Engineer: The target is endoglucanase from Mytilus edulis: NQKCSGNPRRYNGKSCASTTNYHDSHKGACGCGPASGDAQFGWNAGSFVAAASQMYFDSGNKGWCGQHCGQCIKLTTTGGYVPGQGGPVREGLSKTFMITNLCPNIYPNQDWCNQGSQYGGHNKYGYELHLDLENGRSQVTGMGWNNPETTWEVVNCDSEHNHDHRTPSNSMYGQCQCAHQ

The starting minibinder is: LVPMDELLKRIRELIKEFEDYEGSLPNIQERFPSFPKEVRQLLKRNRFYSKSFRVMLRNFDPDDGGTEAQQKEIREFYADFQEKLKRFKELMAQ

Folding the sequences together gives this model.
């Protein structure tokens, strides 16, 4: 049951984001892996990192190294979720994810990750932002998060890293190819 | 029109072609800032296509191949990826 409301959805005056989780072993669109090949850095697989929906990632420009690569987003659960697509979680749980990857706006990801004019500036479920959360080490599901509805805000990566080292630091992002664009 | 099953196979081959080609280029990360603007843009676009198609293939439901419009978009992206990879190879060969 969704707690965020309006168009686009907000909760207590804050902007909302939808979430899912994913697991693969491939280097993301921010280049967080060795320069050759398609492997990701080990820290990326086990950290709080996310794939951002297309419009947030690169404004729809369809290029590697979106403008928000390396940015940290603090997600706070609303206690809600999209019916049939997630599950309940306690309201007010926060974790901070660094953007290291892209959630593309084409089939089959368009329902979550297309916030273009096709849907009026938000995805199918009313959210202006979607984050697909890395779960390669069960770091998301291990918190009991099942595609929760959240509020989101941009925060300082190093401050968050000092609180929870699973959020990457700026120096860790410095290893990524897109840090040197 | 090429059936979707065959298109997915061709997409996998194109991803592999790009990755093998990129992997054959020496010191590409160090050299990137010195490439001409068009070459940098093509590399970034080819990387975008490779990544986007890998996500598509991971999440593709064979029992639901999407609408005709969605399939048309996939075919258009595939054609553009072919064109951009060809152009990238041409410029790198100069």
């Amino acid at each position: 049951n969704q707690k965020c409301s309006g168009n686009p959805r907000r909760y207590n005056g804050k902007s909302c984001a939808s979430t899912t989780n994913y697991h693969d072993s491939h280097k993301g669109a921010c280049g967080c892996g060795p320069a050759s090949g398609d492997a990701q850095f080990g820290w990326n697989a086990g950290s709080f990192v996310a794939a951002a929906s297309q419009m947030y990632f690169d404004s729809g420009n369809k290029g590697w190294c979106g403008q928000h690569c390396g940015q940290c987003i603090k997600l706070t659960t609303t206690g809600g979720y999209v019916p049939g697509q997630g599950g309940p979680v306690r309201e007010g749980l926060s974790k901070t994810f660094m953007i290291t990857n892209l959630c593309p706006n084409i089939y089959p990801n368009q329902d979550w990750c297309n916030q273009g004019s096709q849907y009026g500036g938000h995805n199918k479920y009313g959210y202006e932002l979607h984050l697909d959360l890395e779960n390669g080490r069960s770091q998301v599901t291990g918190m009991g998060w099942n595609n929760p509805e959240t509020t989101w805000e941009v925060v300082n990566c190093d401050s968050e890293h000092n609180h929870d080292h699973r959020t990457p630091s700026n120096s860790m992002y410095g290893q990524c190819q897109c840090a040197h664009q | 029109l090429v059936p979707m099953d065959e298109l997915l196979k061709r997409i996998r081959e194109l991803i592999k072609e790009f990755e093998d080609y990129e992997g054959s280029l020496p010191n590409i990360q160090e050299r990137f800032p010195s490439f001409p603007k068009e070459v940098r843009q093509l590399l970034k676009r080819n990387r975008f296509y490779s990544k986007s198609f890998r996500v598509m293939l991971r999440n593709f439901d064979p029992d639901d191949g999407g609408t005709e419009a969605q399939q048309k978009e996939i075919r258009e992206f595939y054609a553009d990826f072919q064109e951009k990879l060809k152009r990238f190879k041409e410029l790198m060969a100069q």

Analyst: All the structures and binding outcomes discussed here are computed predictions, not measurements.

Engineer: How does the first mutant fare, with K44→V and R54→T in binder helix 3?

Analyst: It scores far below the starting design, our baseline. K44 lay against target W64, hydrogen-bonded backbone to backbone, and R54 formed a salt bridge with target D38. The mutant cannot be placed reliably. Losing that bridge may matter, as may putting two beta-branched residues in a helix.

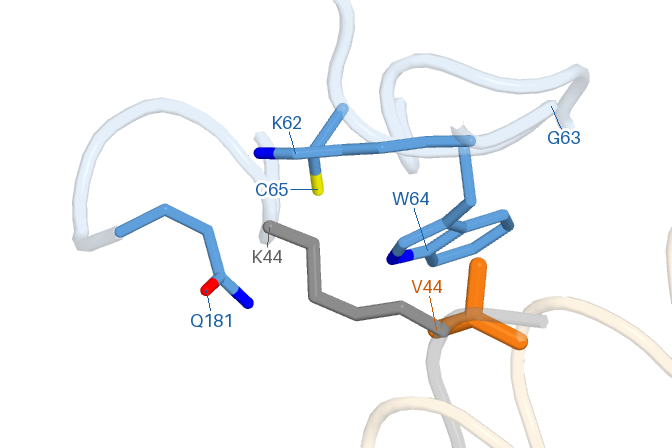
Binder K44→V with target K62, G63, W64, C65 and Q181; old side chains are gray, new ones orange and target residues blue. Each close-up shows one of several predicted models, with close polar atoms joined by dashes; some don't hold up in repeat predictions, and the text doesn't count them.

Engineer: What about Q29→D in helix 2 with G66→P in a loop?

Analyst: It is a poorer predicted binder. D29 keeps a hydrogen bond to target Q177 and pairs with target K27, but drops the bond to Q177's backbone. Proline, lacking an amide hydrogen, rests against target Y107 without glycine's backbone bond. Either loss could contribute.

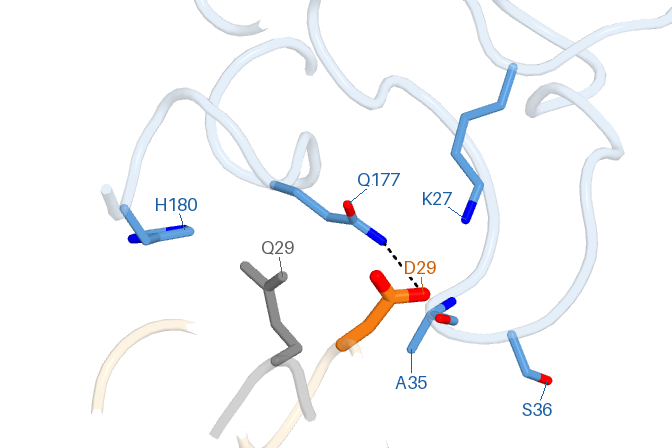
Binder Q29→D with target K27, A35, S36, Q177 and H180.

Engineer: And Q29→D with the loop replacement G65→P?

Analyst: That scores about level with the baseline. D29 trades the bond to target Q177's backbone for one to target S36's, perhaps an even exchange. Binder position 65 only grazes target Y107 with either residue.

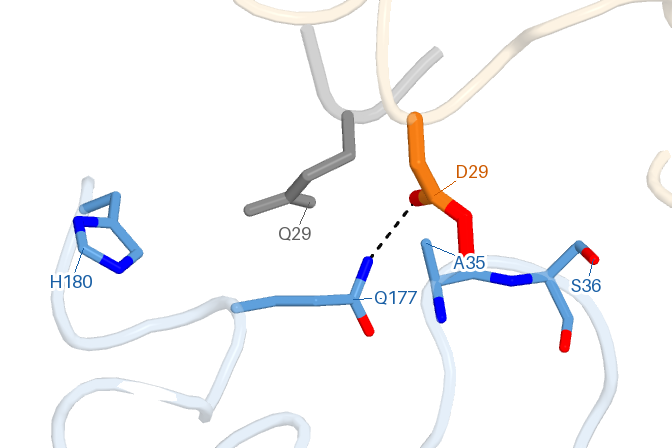
Binder Q29→D with target A35, S36, Q177 and H180.

Engineer: What do R45→D and R58→K do in helix 3?

Analyst: They are expected to hurt greatly. R45 hydrogen-bonded to the target backbone at N61 and K62, while R58 touched target Y22 and paired with D24. No dependable arrangement emerges. Aspartate cannot donate arginine's hydrogen bonds, and lysine has less reach, so both are suspects.

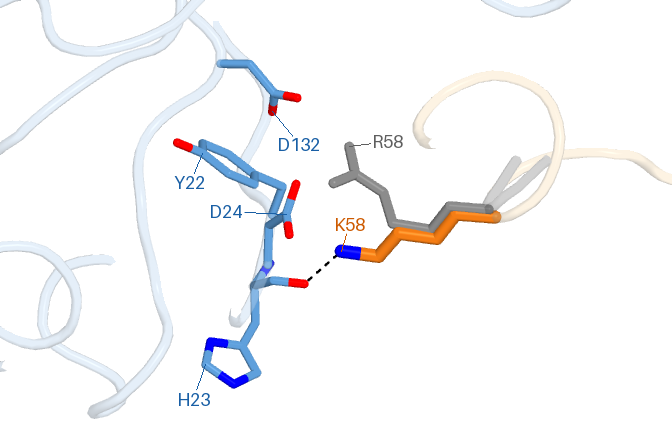
Binder R58→K with target Y22, H23, D24 and D132.

Engineer: How about M56→Y in helix 3 and I74→M in helix 4?

Analyst: The pair is computed to be strongly unfavorable. M56 and I74 sat against target P108 and Y107, respectively. Differently shaped side chains may fit that loop badly, though the new complex is too uncertain to tell.

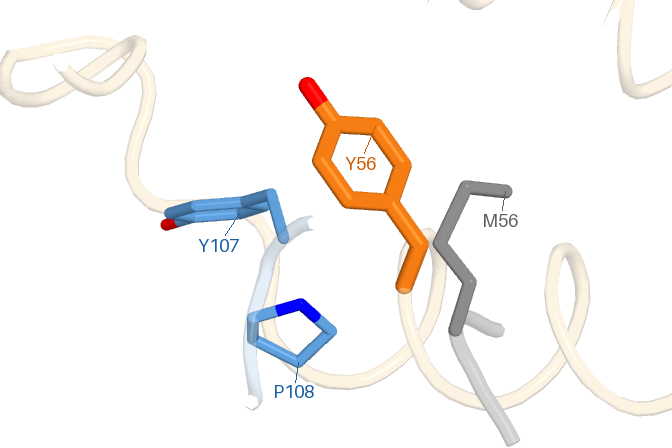
Binder M56→Y with target Y107 and P108.

Engineer: Suppose the binder takes two aromatics, K44→Y and G66→W.

Analyst: That mutant is inferior by the score. Y44 contacts target W64, C65 and Q181, and W66 leans on target Y107. Both positions lose their backbone hydrogen bonds, which the added packing may not repay.

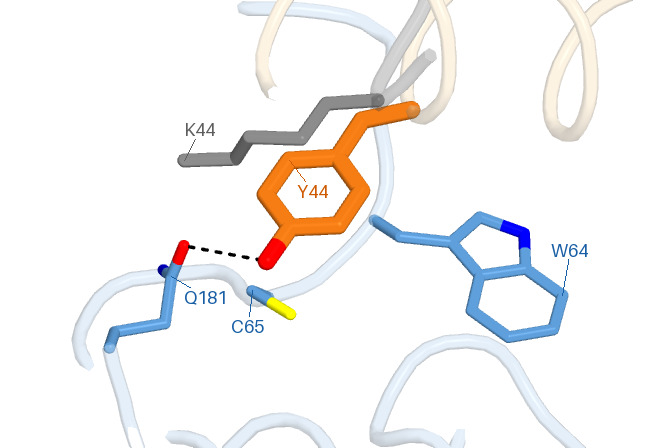
Binder K44→Y with target W64, C65 and Q181.

Engineer: What happens with Q29→L and, in helix 3, K51→I?

Analyst: This is a better predicted binder and becomes the baseline. K51 only skimmed the target, whereas I51 settles against target G28 and A29. L29 gives up hydrogen bonding and rests on target A35 and Q177. Nonpolar side chains plausibly suit these small loop residues, but the two replacements' effects cannot be separated.

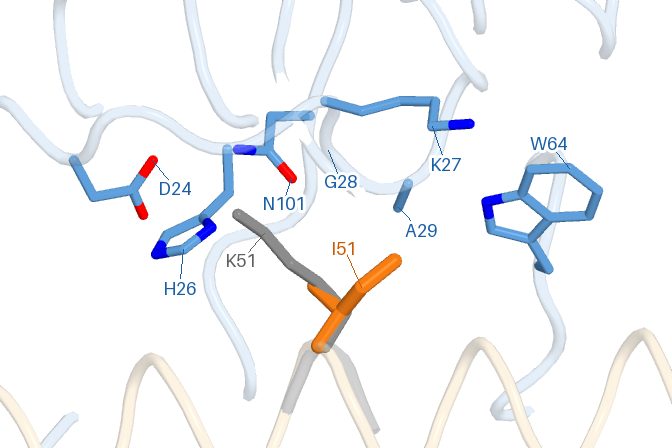
Binder K51→I with nearby target residues, including K27, G28, A29 and W64.

Engineer: From there, what about F32→Q in helix 2 and Q70→M in helix 4?

Analyst: It scores far below the baseline. Position 32 exchanges ring packing against target Q181 for a hydrogen bond to Q177, while M70 still meets target Y107. Elsewhere, binder R45 and N59 lose hydrogen bonds, suggesting a wider disturbance.

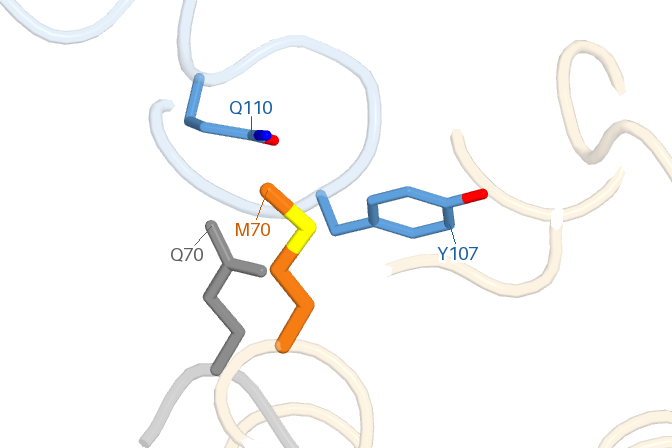
Binder Q70→M with target Y107 and Q110.

Engineer: And R54→K together with G66→P?

Analyst: The prediction is essentially unchanged, so the baseline stays. K54 loses contact with target H26 but preserves the D38 salt bridge, suggesting that charge is what counts there. P66 again swaps a backbone bond for packing against target Y107, so that bond appears dispensable here.

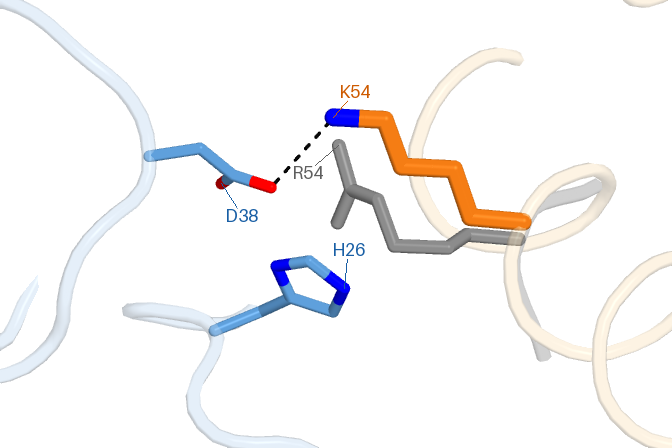
Binder R54→K with target H26 and D38.

Engineer: What of F60→M in the loop and F77→E in helix 4?

Analyst: Together they are expected to help, and both carry forward. F77 lay against target K62 and I106; glutamate retains the I106 contact and forms a salt bridge with K62. M60 touches target Y107 as phenylalanine did. Charge pairing is a plausible explanation, although no mutant isolates it.

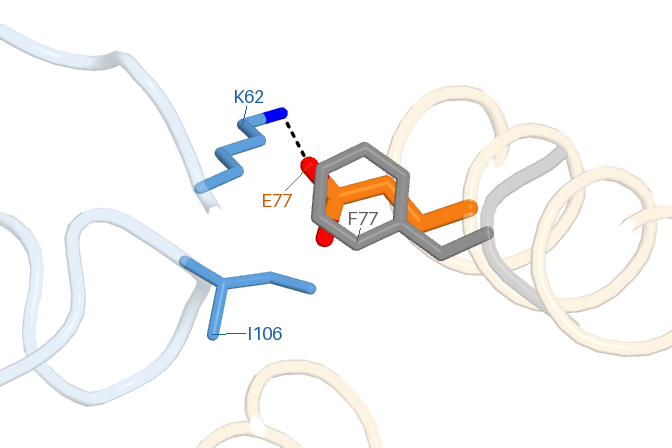
Binder F77→E with target K62 and I106.

Engineer: How do K44→W and R58→M compare?

Analyst: They make a much poorer predicted binder. W44 extends its packing from target W64 to C65 and Q177. Neutral M58 still touches target D24, but cannot make arginine's salt bridges to D24 and D132. Leaving those acids unpaired may outweigh the extra packing.

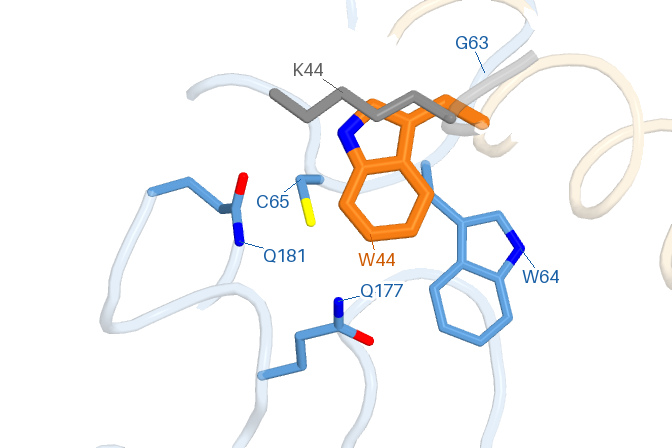
Binder K44→W with target G63, W64, C65, Q177 and Q181.

Engineer: What about L29→D with E73→Q in helix 4?

Analyst: This mutant is superior by the score and becomes the baseline. Q73 keeps the hydrogen bond to target Q110 and adds one to N105's backbone, probably because its amide can donate where glutamate cannot. D29 exchanges packing for a hydrogen bond to target Q177. Earlier mutants containing D29 brought no gain, which hints at Q73 without proving its role.

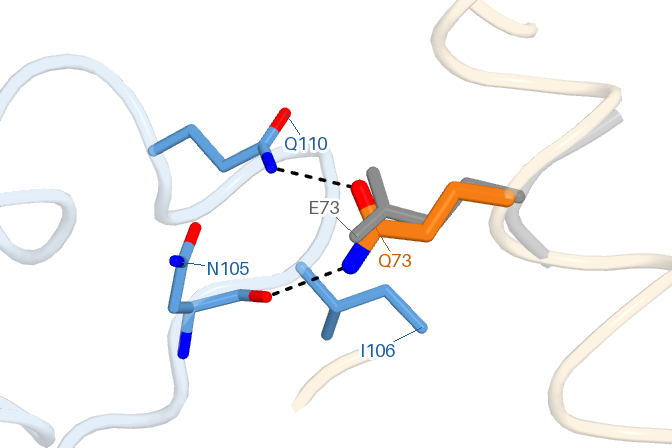
Binder E73→Q with target N105, I106 and Q110.

Engineer: And N59→L in helix 3 with I74→A?

Analyst: That combination is computed to be very unfavorable. N59 touched target P108 and hydrogen-bonded to N109, while I74 covered target I106 and Y107. The mutant's placement is uncertain, but leucine's side chain cannot make that bond, and alanine probably leaves a gap.

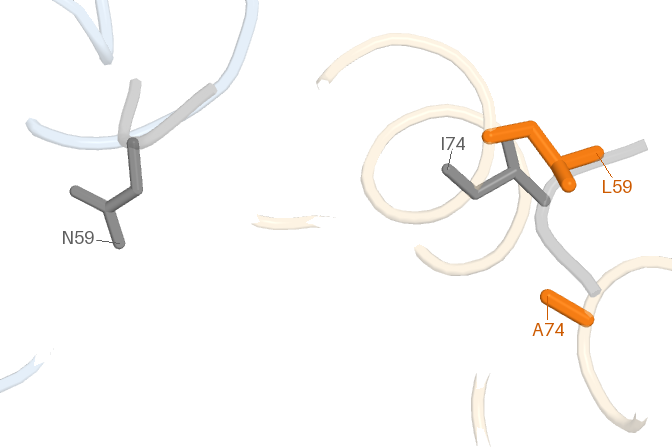
Binder N59→L and I74→A, with the old binder laid onto the new pose and no target residue close enough to draw.

Engineer: What follows from F53→L in helix 3 and G65→I?

Analyst: They score roughly even with the baseline and are not kept. The smaller L53 largely loses phenylalanine's contact with target I106, and I65, like glycine, hardly reaches target Y107. Both positions seem peripheral.

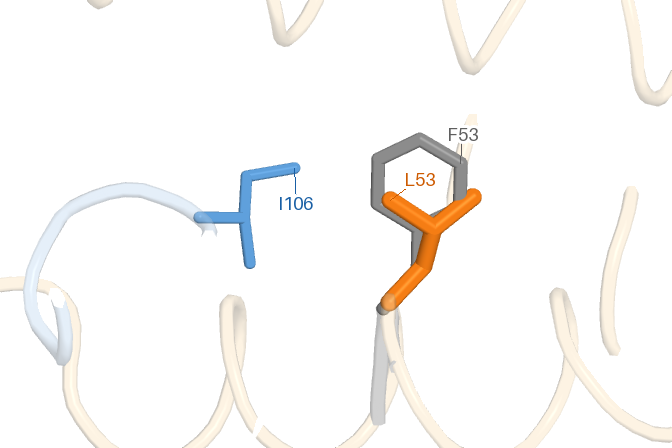
Binder F53→L with target I106.

Engineer: How about R47→Y and R54→Y, both in helix 3?

Analyst: The result is far inferior by the score. R47 lay along target W64, and R54 met target H26 and D38. There is no trustworthy model of the new contacts, but tyrosine, like threonine earlier, removes the charge that paired with D38, a possible shared cause.

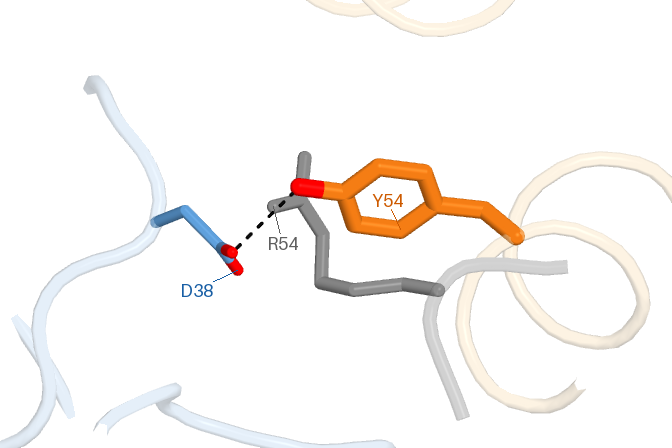
Binder R54→Y with target D38, the old binder laid onto the new pose.

Engineer: And M56→N with Q70→L?

Analyst: These are expected to hurt badly. M56 rested on target I106, while Q70 touched target Y107 and hydrogen-bonded to Q110. The new geometry is unresolved. Conceivably asparagine is too short and polar for the hydrophobic contact, while leucine forfeits the hydrogen bond.

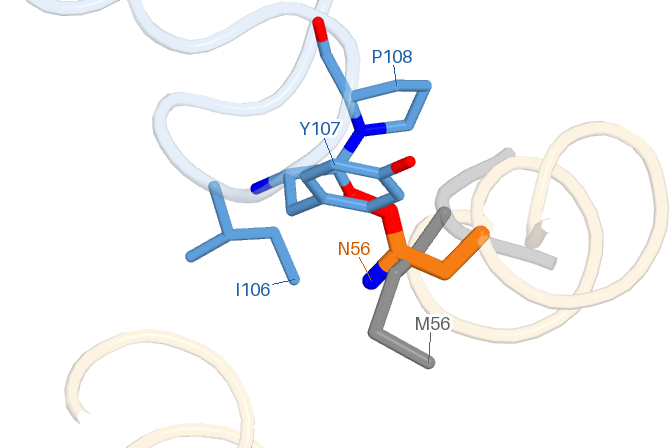
Binder M56→N with target I106, Y107 and P108.

Engineer: Which design comes out best overall?

Analyst: The one carrying Q29→D, K51→I, F60→M, E73→Q and F77→E. It is a far better predicted binder than the start, with a confidently modelled interface: LVPMDELLKRIRELIKEFEDYEGSLPNIDERFPSFPKEVRQLLKRNRFYSISFRVMLRNMDPDDGGTEAQQKQIREEYADFQEKLKRFKELMAQ

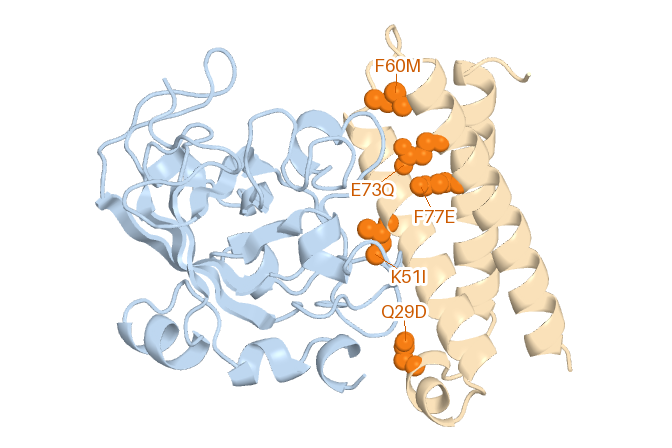
The whole final complex, with the target pale blue, the binder pale orange and side chains that differ from the start as orange spheres.

Engineer: So what does this target want from a binder?

Analyst: Since replacements come in pairs, individual preferences are inferences. Along binder helix 3, the predictions favor positive charge at 54 and arginine at 58, facing target D38 and D24. Binder R45 supplies hydrogen bonds to the target backbone, K44 and R47 lie against target W64, and F48 and I51 provide nonpolar packing.

Around the target loop from P104 to N109, they favor hydrophobic binder residues at 56, 60 and 74, bordered by hydrogen-bonding amides at 59, 70 and 73. An acid at binder 77 complements target K62, and F32 meets target Q181. Binder positions 29, 53 and 65 appear more tolerant.

The predictions argue against removing the charges at 54 or 58, reshaping 56 and 74, making 59 or 70 nonpolar, or putting aromatics at 44, where extra contacts come with poorer predicted binding.